A binder at this site must accommodate charged, polar and nonpolar chemistry within one footprint. The target, the TNase-like domain of Staphylococcal nuclease domain-containing protein 1 from Drosophila melanogaster, presents arginines and aspartates alongside an asparagine-rich turn and exposed hydrophobic side chains. The binder is a nanobody (VHH). All structures, and the binding outcomes derived from them, are computed rather than measured.

Target sequence: NPVKAIIEHVRDGSTVRAFLLPDFHYITLMISGIRCPGVKLDADGKPDLSVKVPFADEARYYVETRLLQRDVEIRLESVNNSNFIGTILYPKGNIAESLLREGLAKCVDWSMAVMKTGTDKLRAAERFAKEKRLRQWQD

Starting nanobody: QLQLQESGPGLVKPSETLSLTCTVSGGSINSDLLIWGWIRQPPGKGLEWIGHINVDGGTNYNPSLENRVTISVDTSKNQFSLKLSSVTAADTAVYYCARGDTRNPDFPQGDFDYRGQGTLVTVSS

Co-folded model of the target and the binder:
Amino acid sequence: NPVKAIIEHVRDGSTVRAFLLPDFHYITLMISGIRCPGVKLDADGKPDLSVKVPFADEARYYVETRLLQRDVEIRLESVNNSNFIGTILYPKGNIAESLLREGLAKCVDWSMAVMKTGTDKLRAAERFAKEKRLRQWQD
Amino acid sequence: QLQLQESGPGLVKPSETLSLTCTVSGGSINSDLLIWGWIRQPPGKGLEWIGHINVDGGTNYNPSLENRVTISVDTSKNQFSLKLSSVTAADTAVYYCARGDTRNPDFPQGDFDYRGQGTLVTVSS
């Protein structure tokens, strides 16, 4: 069952930190089914801002403007290495589908395998972006 | 430059414990954004993920090996280690240590951004 949550921080387009309501349990959540481009890590394991990853900032900004500091629902689906894996539901639906349709994310098979429903919509959104050659598909 | 170097005995007798250490240089092991892993490649076969650990001690092991595997981290020495108990000839392989991003753990091989050169461990009488 989905739980109410507040998105507190967006690490990249497919990874956020959220408070689960009502207890305000603070988690790291990887968005089910997808991976967005993300900031590379340096030798000390800190974000390497000197390396520009195509579309990483745009994906993060897309999620920030739509989810940051907002009430959402999260369907928790799995845990991997201390991170939760789940679906974020906001007024326009599944944020993963929105990211895929924009070419800001790609489907990830192992992550889709933890989802009980909705994988067909993610595949369709990804196909749409591929056919339109959007962003990560532009070449 | 970040480097990972495996060390340990190259020959282990059956039923004993295989023990390897990965020494990390040119960068810090102590980051909550990183995972540190072990993978192996038996002769003529593909890569097999063994497991990984983050710096707070949380581990994730390959289910086929989990009852024999212990991975630990020593941030003071900038090292992490693998122990694999009760080895047989099937455990003969090239063993690699690796670094990954906590945001992108993949199975079975993971999406590691740095990997050691590997060390051959032979299990033989």

Numbering is sequential along each chain, not by an antibody scheme. Initially, binder S28, S31, L33, L34 and R99 engage the target's L41–G45 loop, binder H52 rests on target N81, and binder R103 forms a salt bridge with target D12. Each mutant is made from and compared with the template, the best design up to that point.

## G27W

G27W, in CDR1, is expected to hurt binding. The glycine only grazes target A43 and D44, and with tryptophan the complex cannot be placed reliably. Bulk or reduced backbone freedom may disturb CDR1, but no contacts confirm this.

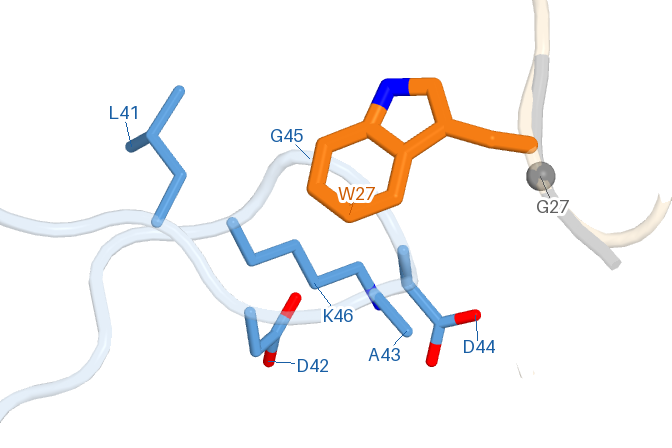
G27W near target A43 and D44, with the old binder overlaid on the new pose, the old side chain gray, the new one orange and target residues blue. These views use one predicted model apiece and draw its polar contacts as dashes; the description keeps to bonds found in a majority of the models.

## N60L

With N60L in CDR2, predicted affinity is about the same, and the change is not kept. The asparagine makes marginal contact with target N81, so there may be little to lose. The mutant's pose is too uncertain to show what leucine does.

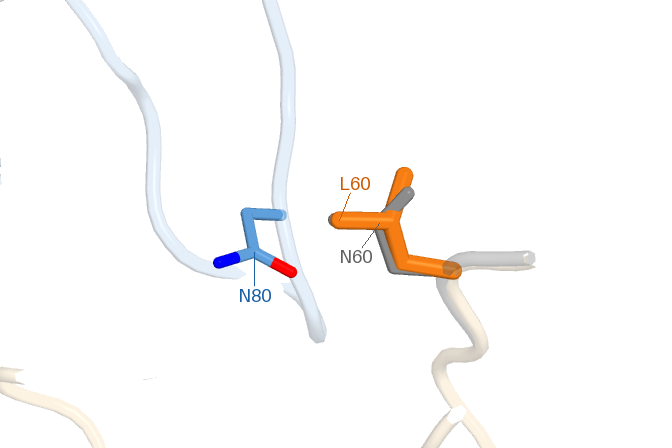
N60L beside target N80, with the old binder overlaid on the new pose.

## L33Y + N54Q + D106I + F107Y

Predicted affinity falls with this combination of changes, which spans all three CDRs. In the template, binder L33 lies against target R11 and L41. Binder N54 skims target N81 and S82, binder D106 skims target V108 and W110, and binder F107 has no stable partner. The mutant has no dependable pose, and no single change can be blamed.

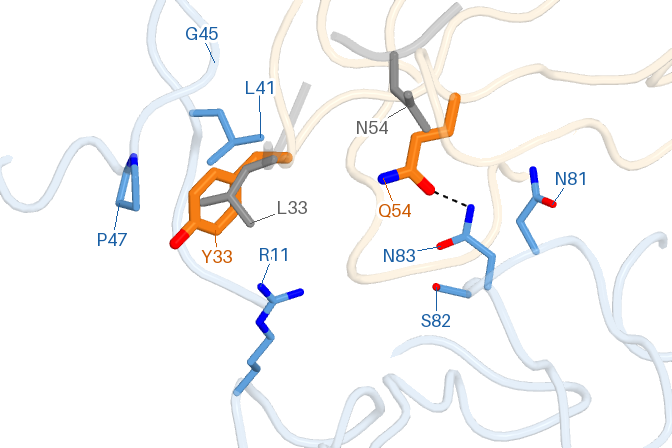
L33Y + N54Q with target R11, L41, N81 and S82.

## G27M

G27M makes the nanobody less likely to bind, by the model. Glycine's faint contact with target A43 and D44 again gives way to an uncertain pose. Since flexible methionine and rigid tryptophan both do worse, this position probably favors glycine's small size or backbone freedom.

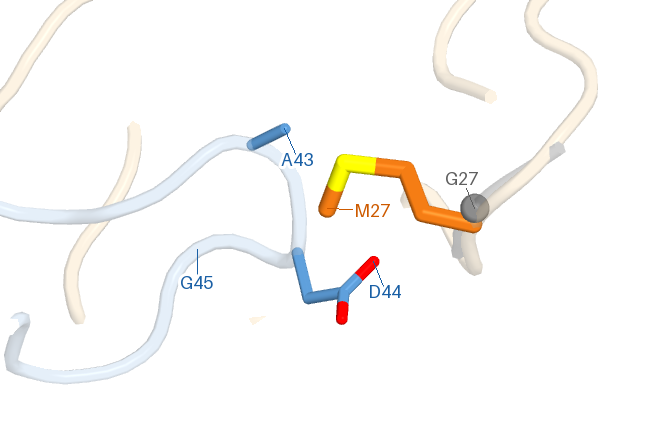
G27M near target A43, D44 and G45, with the old binder overlaid on the new pose.

## D106N

D106N, in CDR3, is expected to help, and this mutant becomes the template. Aspartate scarcely reaches target V108 and W110, whereas asparagine settles against W110. The side chains are similar in size, suggesting that removing the charge eases the approach to a nonpolar surface.

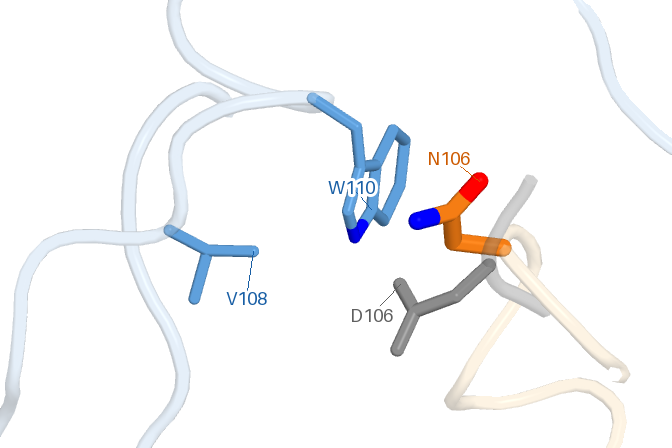
D106N with target V108 and W110.

## N106M

With N106M, predicted affinity rises again, and methionine is carried forward. Position 106 exchanges its contact with target W110 for a backbone hydrogen bond to target N80. Binder I35, T102 and N104 gain contacts with target N81, while binder N60 and P105 release target N80, and P105 also leaves target M30. Because the new bond does not use the methionine side chain, the benefit may come from a repositioned loop.

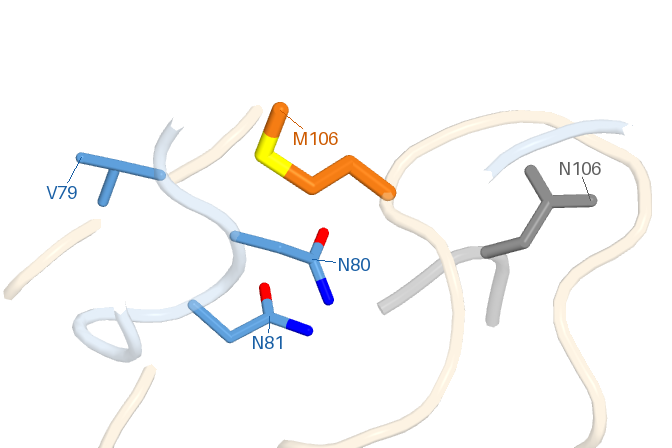
N106M near target V79, N80 and N81, with the old binder overlaid on the new pose.

## M106I

M106I leaves predicted affinity essentially level, so methionine stays. The backbone hydrogen bond to target N80 persists. Binder R103 gains contact with target R35, and binder D101 loses contact with target L41. Either hydrophobic side chain appears able to support this arrangement.

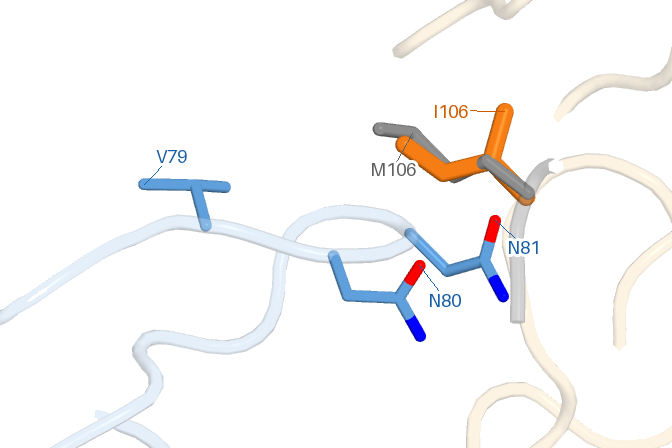
M106I with target V79, N80 and N81.

## R103E

The CDR3 charge reversal R103E is expected to hurt. Arginine pairs with target D12 and lies against target T15 and M30, though close to the like charge of target R35. Glutamate instead forms salt bridges with target R11 and R17 and touches target T28. Meanwhile, binder S31, L33 and I35 lose packing against target G45, L41 and N81, respectively. The new ion pairs may not repay that loosening of CDR1.

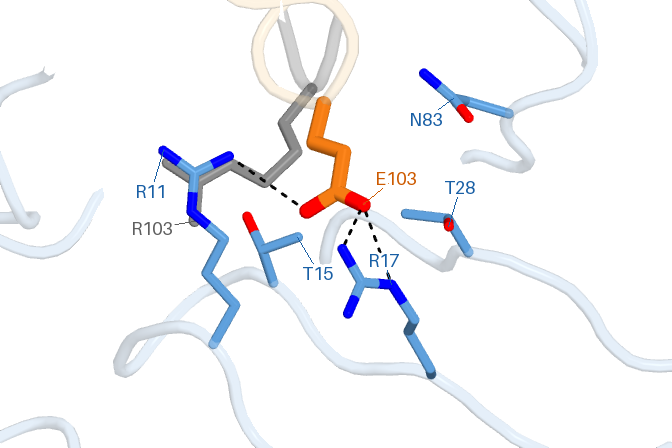
R103E among target R11, T15, R17 and T28, with the old binder overlaid on the new pose.

## T102S + R103Q + P105L + F107V

T102S + R103Q + P105L + F107V raises predicted affinity, and all four CDR3 changes enter the template. Binder Q103 gives up the salt bridge to target D12 but fits against target R11, T15 and T28, hydrogen bonding to R11 and, through backbone, to target R35. Binder L105 keeps proline's contact with target W110 and adds target M30. It also forms a backbone hydrogen bond to W110, perhaps helped by removal of the proline ring.

Binder S102 bonds through backbone to target N83, where threonine bonded to both N81 and N83, and binder V107 merely brushes target W110. Elsewhere, binder D32 pairs with target R17, and binder M106 now lies against target R35 and V108. This mutant alone cannot apportion the credit.

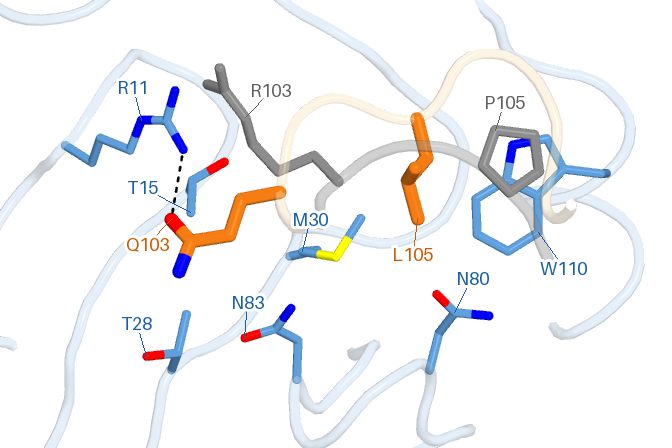
R103Q + P105L with target R11, T15, T28, M30 and W110.

## N104D

N104D, in CDR3, lowers predicted affinity. Asparagine rests against target R35 and hydrogen bonds to it, while aspartate forms salt bridges with target R35 and K40. However, binder R99 and S102 lose hydrogen bonds to target L41 and N83, and binder Q103 loses packing against target R11. The added attraction may draw the loop out of a better position.

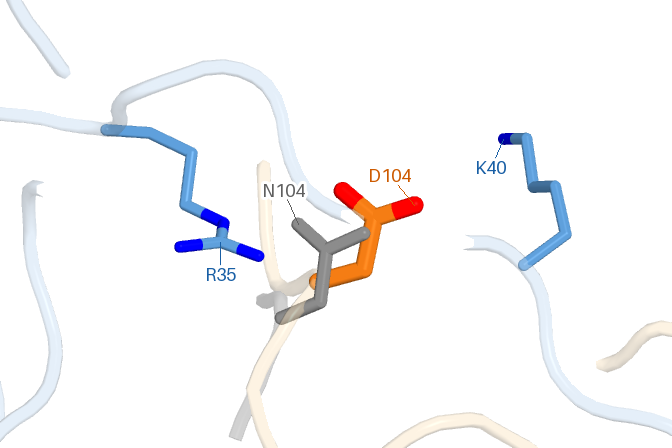
N104D with target R35 and K40.

## Q109E

Q109E has little net effect on predicted binding and is not retained. Neither side chain at this CDR3 position holds a lasting contact with the target. Gains elsewhere in CDR3, with target N83 and R35, may offset the contacts lost by binder S31, D32 and H52.

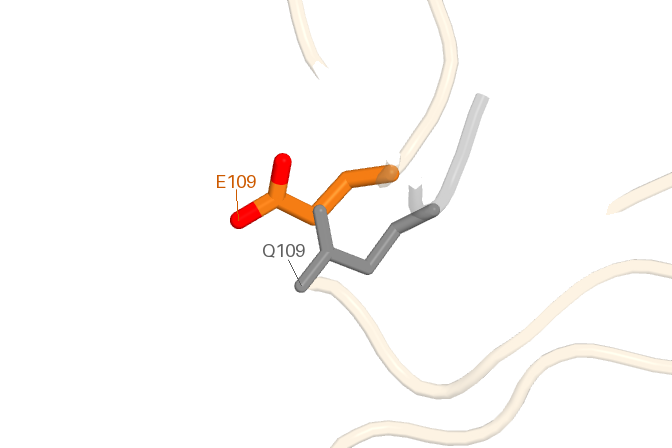
Q109E, with no target residue close enough to be drawn.

## Q103R + M106N + V107F + Q109E

With Q103R + M106N + V107F + Q109E, predicted affinity falls sharply. Binder R103 regains target D12 and the backbone of target V39, but abandons glutamine's contacts with target R11, T15 and T28. Binder N106 hydrogen bonds to target W110 without methionine's packing against target R35 and V108. Binder F107 and E109 make little or no contact. The losses at 103 and 106 are plausible causes, although neither is isolated here.

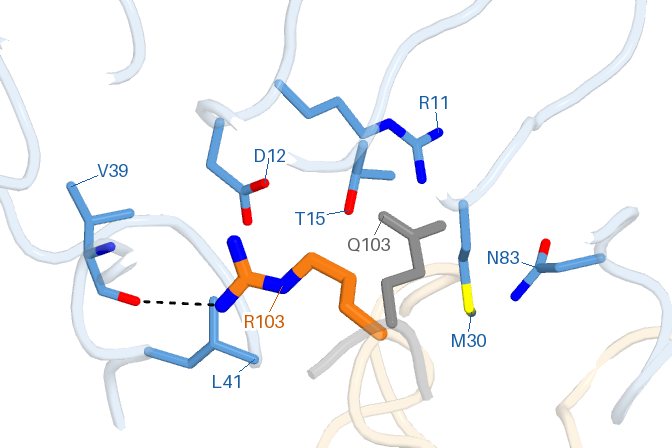
Q103R among target R11, D12, T15 and V39.

## D32E + S102T + Q103R + M106N

D32E + S102T + Q103R + M106N is far less likely to bind, by the model. In CDR1, E32 keeps the salt bridge to target R17 and adds one to target R11. Binder T102 loses the backbone bond to target N83, binder R103 turns to target D12, and binder N106 contacts target N80 and W110 but leaves R35 and V108. Extra ion pairs apparently fail to compensate for the altered CDR3 fit.

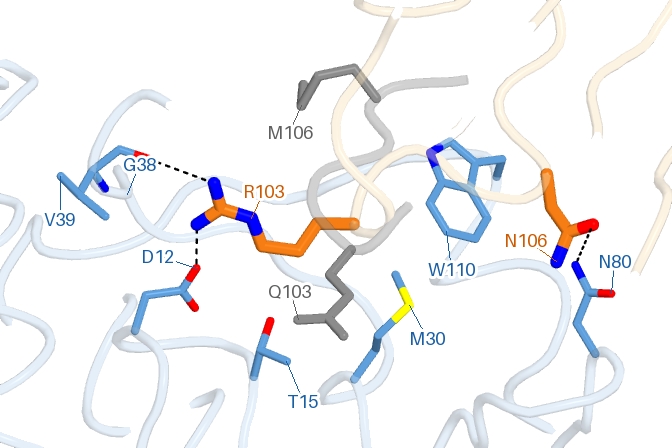
Q103R + M106N with target D12, T15, V39, N80 and W110.

## N60L + Q103R + L105K + M106D

N60L + Q103R + L105K + M106D is expected to hurt greatly. Binder N60 is peripheral, but Q103 sits against target R11, L105 against target M30 and W110, and M106 against target R35 and V108. Charging these three CDR3 positions probably makes them costlier to bury. No reliable pose is available to check that explanation.

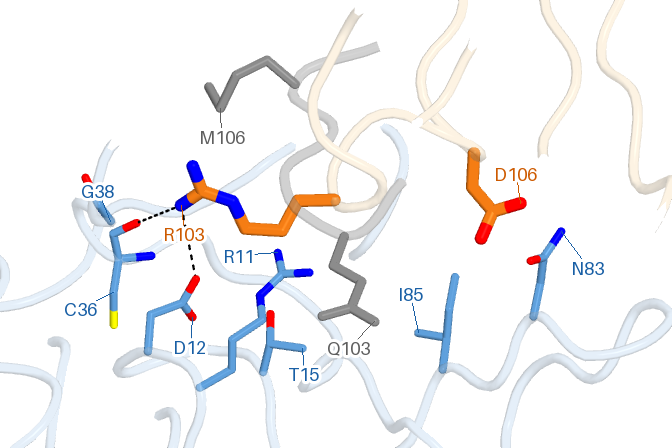
Q103R + M106D with target R11, D12, T15 and N83.

## N104E

N104E brings a fall in predicted affinity. Glutamate still leans on target R35 but lacks asparagine's hydrogen bond. Binder N60 gains a bond to target N80, while binder R99 again loses its bond to the backbone of target L41. Both acidic replacements share that loss, suggesting that a negative charge at 104 unsettles other parts of CDR3.

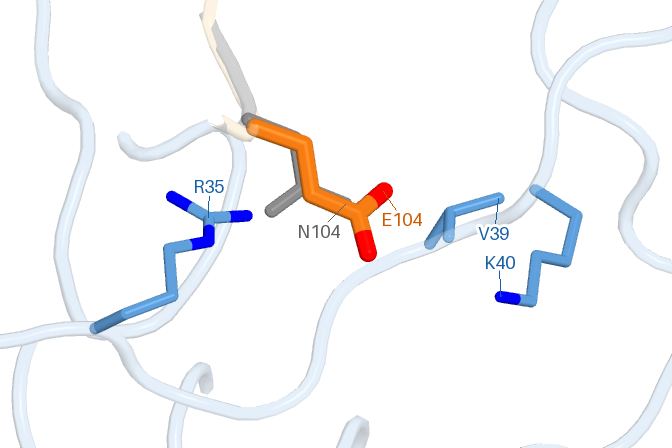
N104E with target R35, V39 and K40.

## Q103R

Q103R alone causes a large drop in predicted affinity. Arginine bridges to target D12, bonds to the backbone of target V39 and keeps target T15. However, it loses target R11 and T28 and brings positive charge near target R35. Binder D32 also loses target R17, and binder H52 loses target N81.

This isolates glutamine's advantage, and Q103R could account for much of the decline in the combinations containing it. Glutamate does worse than arginine in an earlier template, so this pocket of mixed charge seems to suit a neutral amide better than either charge.

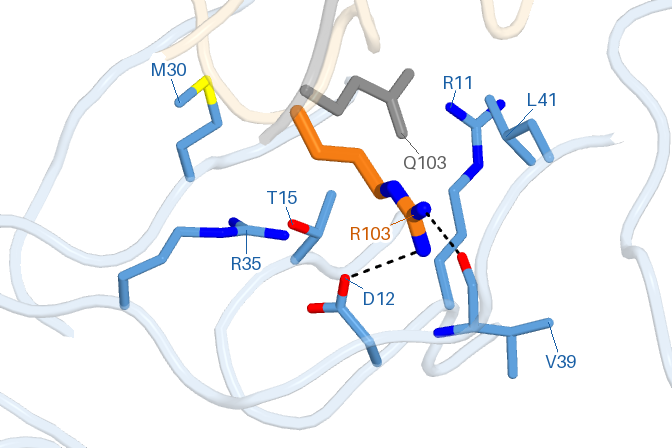
Q103R with target R11, D12, T15, R35 and V39.

## S31L + G58H + S102L + M106Y

S31L + G58H + S102L + M106Y makes binding much less likely, by the model. In the template, binder S31 (CDR1), G58 (CDR2) and S102 (CDR3) make hydrogen bonds with target G45, N81 and N83, respectively, while binder M106 lies against target R35 and V108. Every replacement is bulkier and could crowd the interface, but the pose is too uncertain to identify a cause.

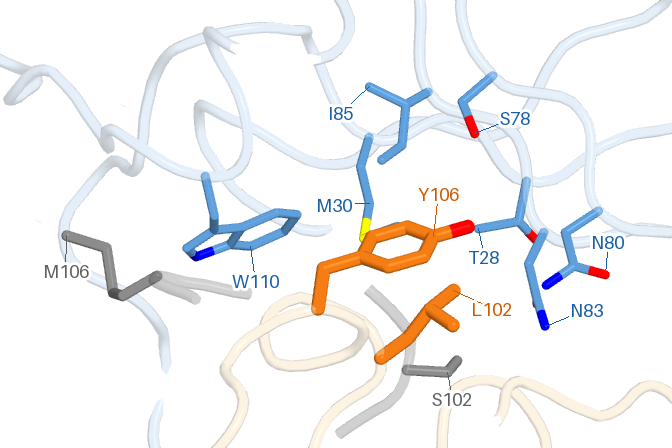
M106Y + S102L near target M30, N80, N83 and W110, with the old binder overlaid on the new pose.

## The resulting design

The best design carries T102S + R103Q + P105L + D106M + F107V relative to the start. It is predicted to bind far better than the starting nanobody, with moderate confidence in the modelled interface.

Final nanobody: QLQLQESGPGLVKPSETLSLTCTVSGGSINSDLLIWGWIRQPPGKGLEWIGHINVDGGTNYNPSLENRVTISVDTSKNQFSLKLSSVTAADTAVYYCARGDSQNLMVPQGDFDYRGQGTLVTVSS

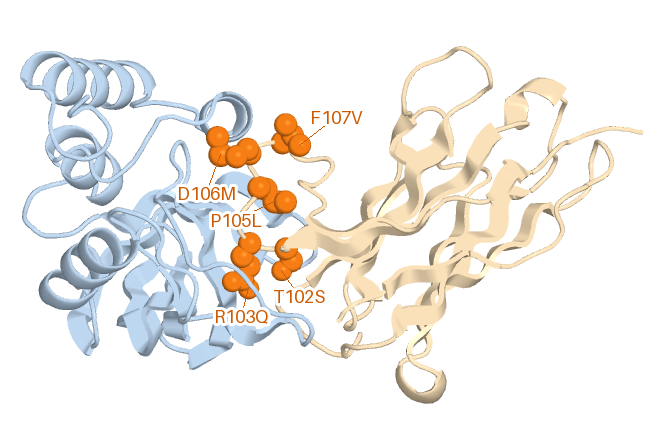
The whole final complex, with the target pale blue, the binder pale orange and side chains that differ from the start shown as orange spheres.

## What the predictions favor

The predictions favor an uncharged CDR3 tip. The clearest preference is for glutamine at binder position 103, against target R11, T15 and T28. Asparagine at 104 suits target R35 better than either acid. A hydrophobic residue is favored at 106, where methionine ultimately meets target R35 and V108. Leucine at 105 covers target M30 and W110, and serine at 102 sits by target N83, although neither is tested alone.

Around this tip, binder S28, S31, L33, L34 and R99 hold the target's L41–G45 loop, and CDR2 hydrogen bonds to target N81 and S82. Acidic binder D32 and D101 pair with target R17 and R11. The predictions disfavor charge at 103, acids at 104 or 106, bulk at 27, and joint enlargement of 31, 58, 102 and 106. A new salt bridge is not expected to help when it displaces existing packing and hydrogen bonds.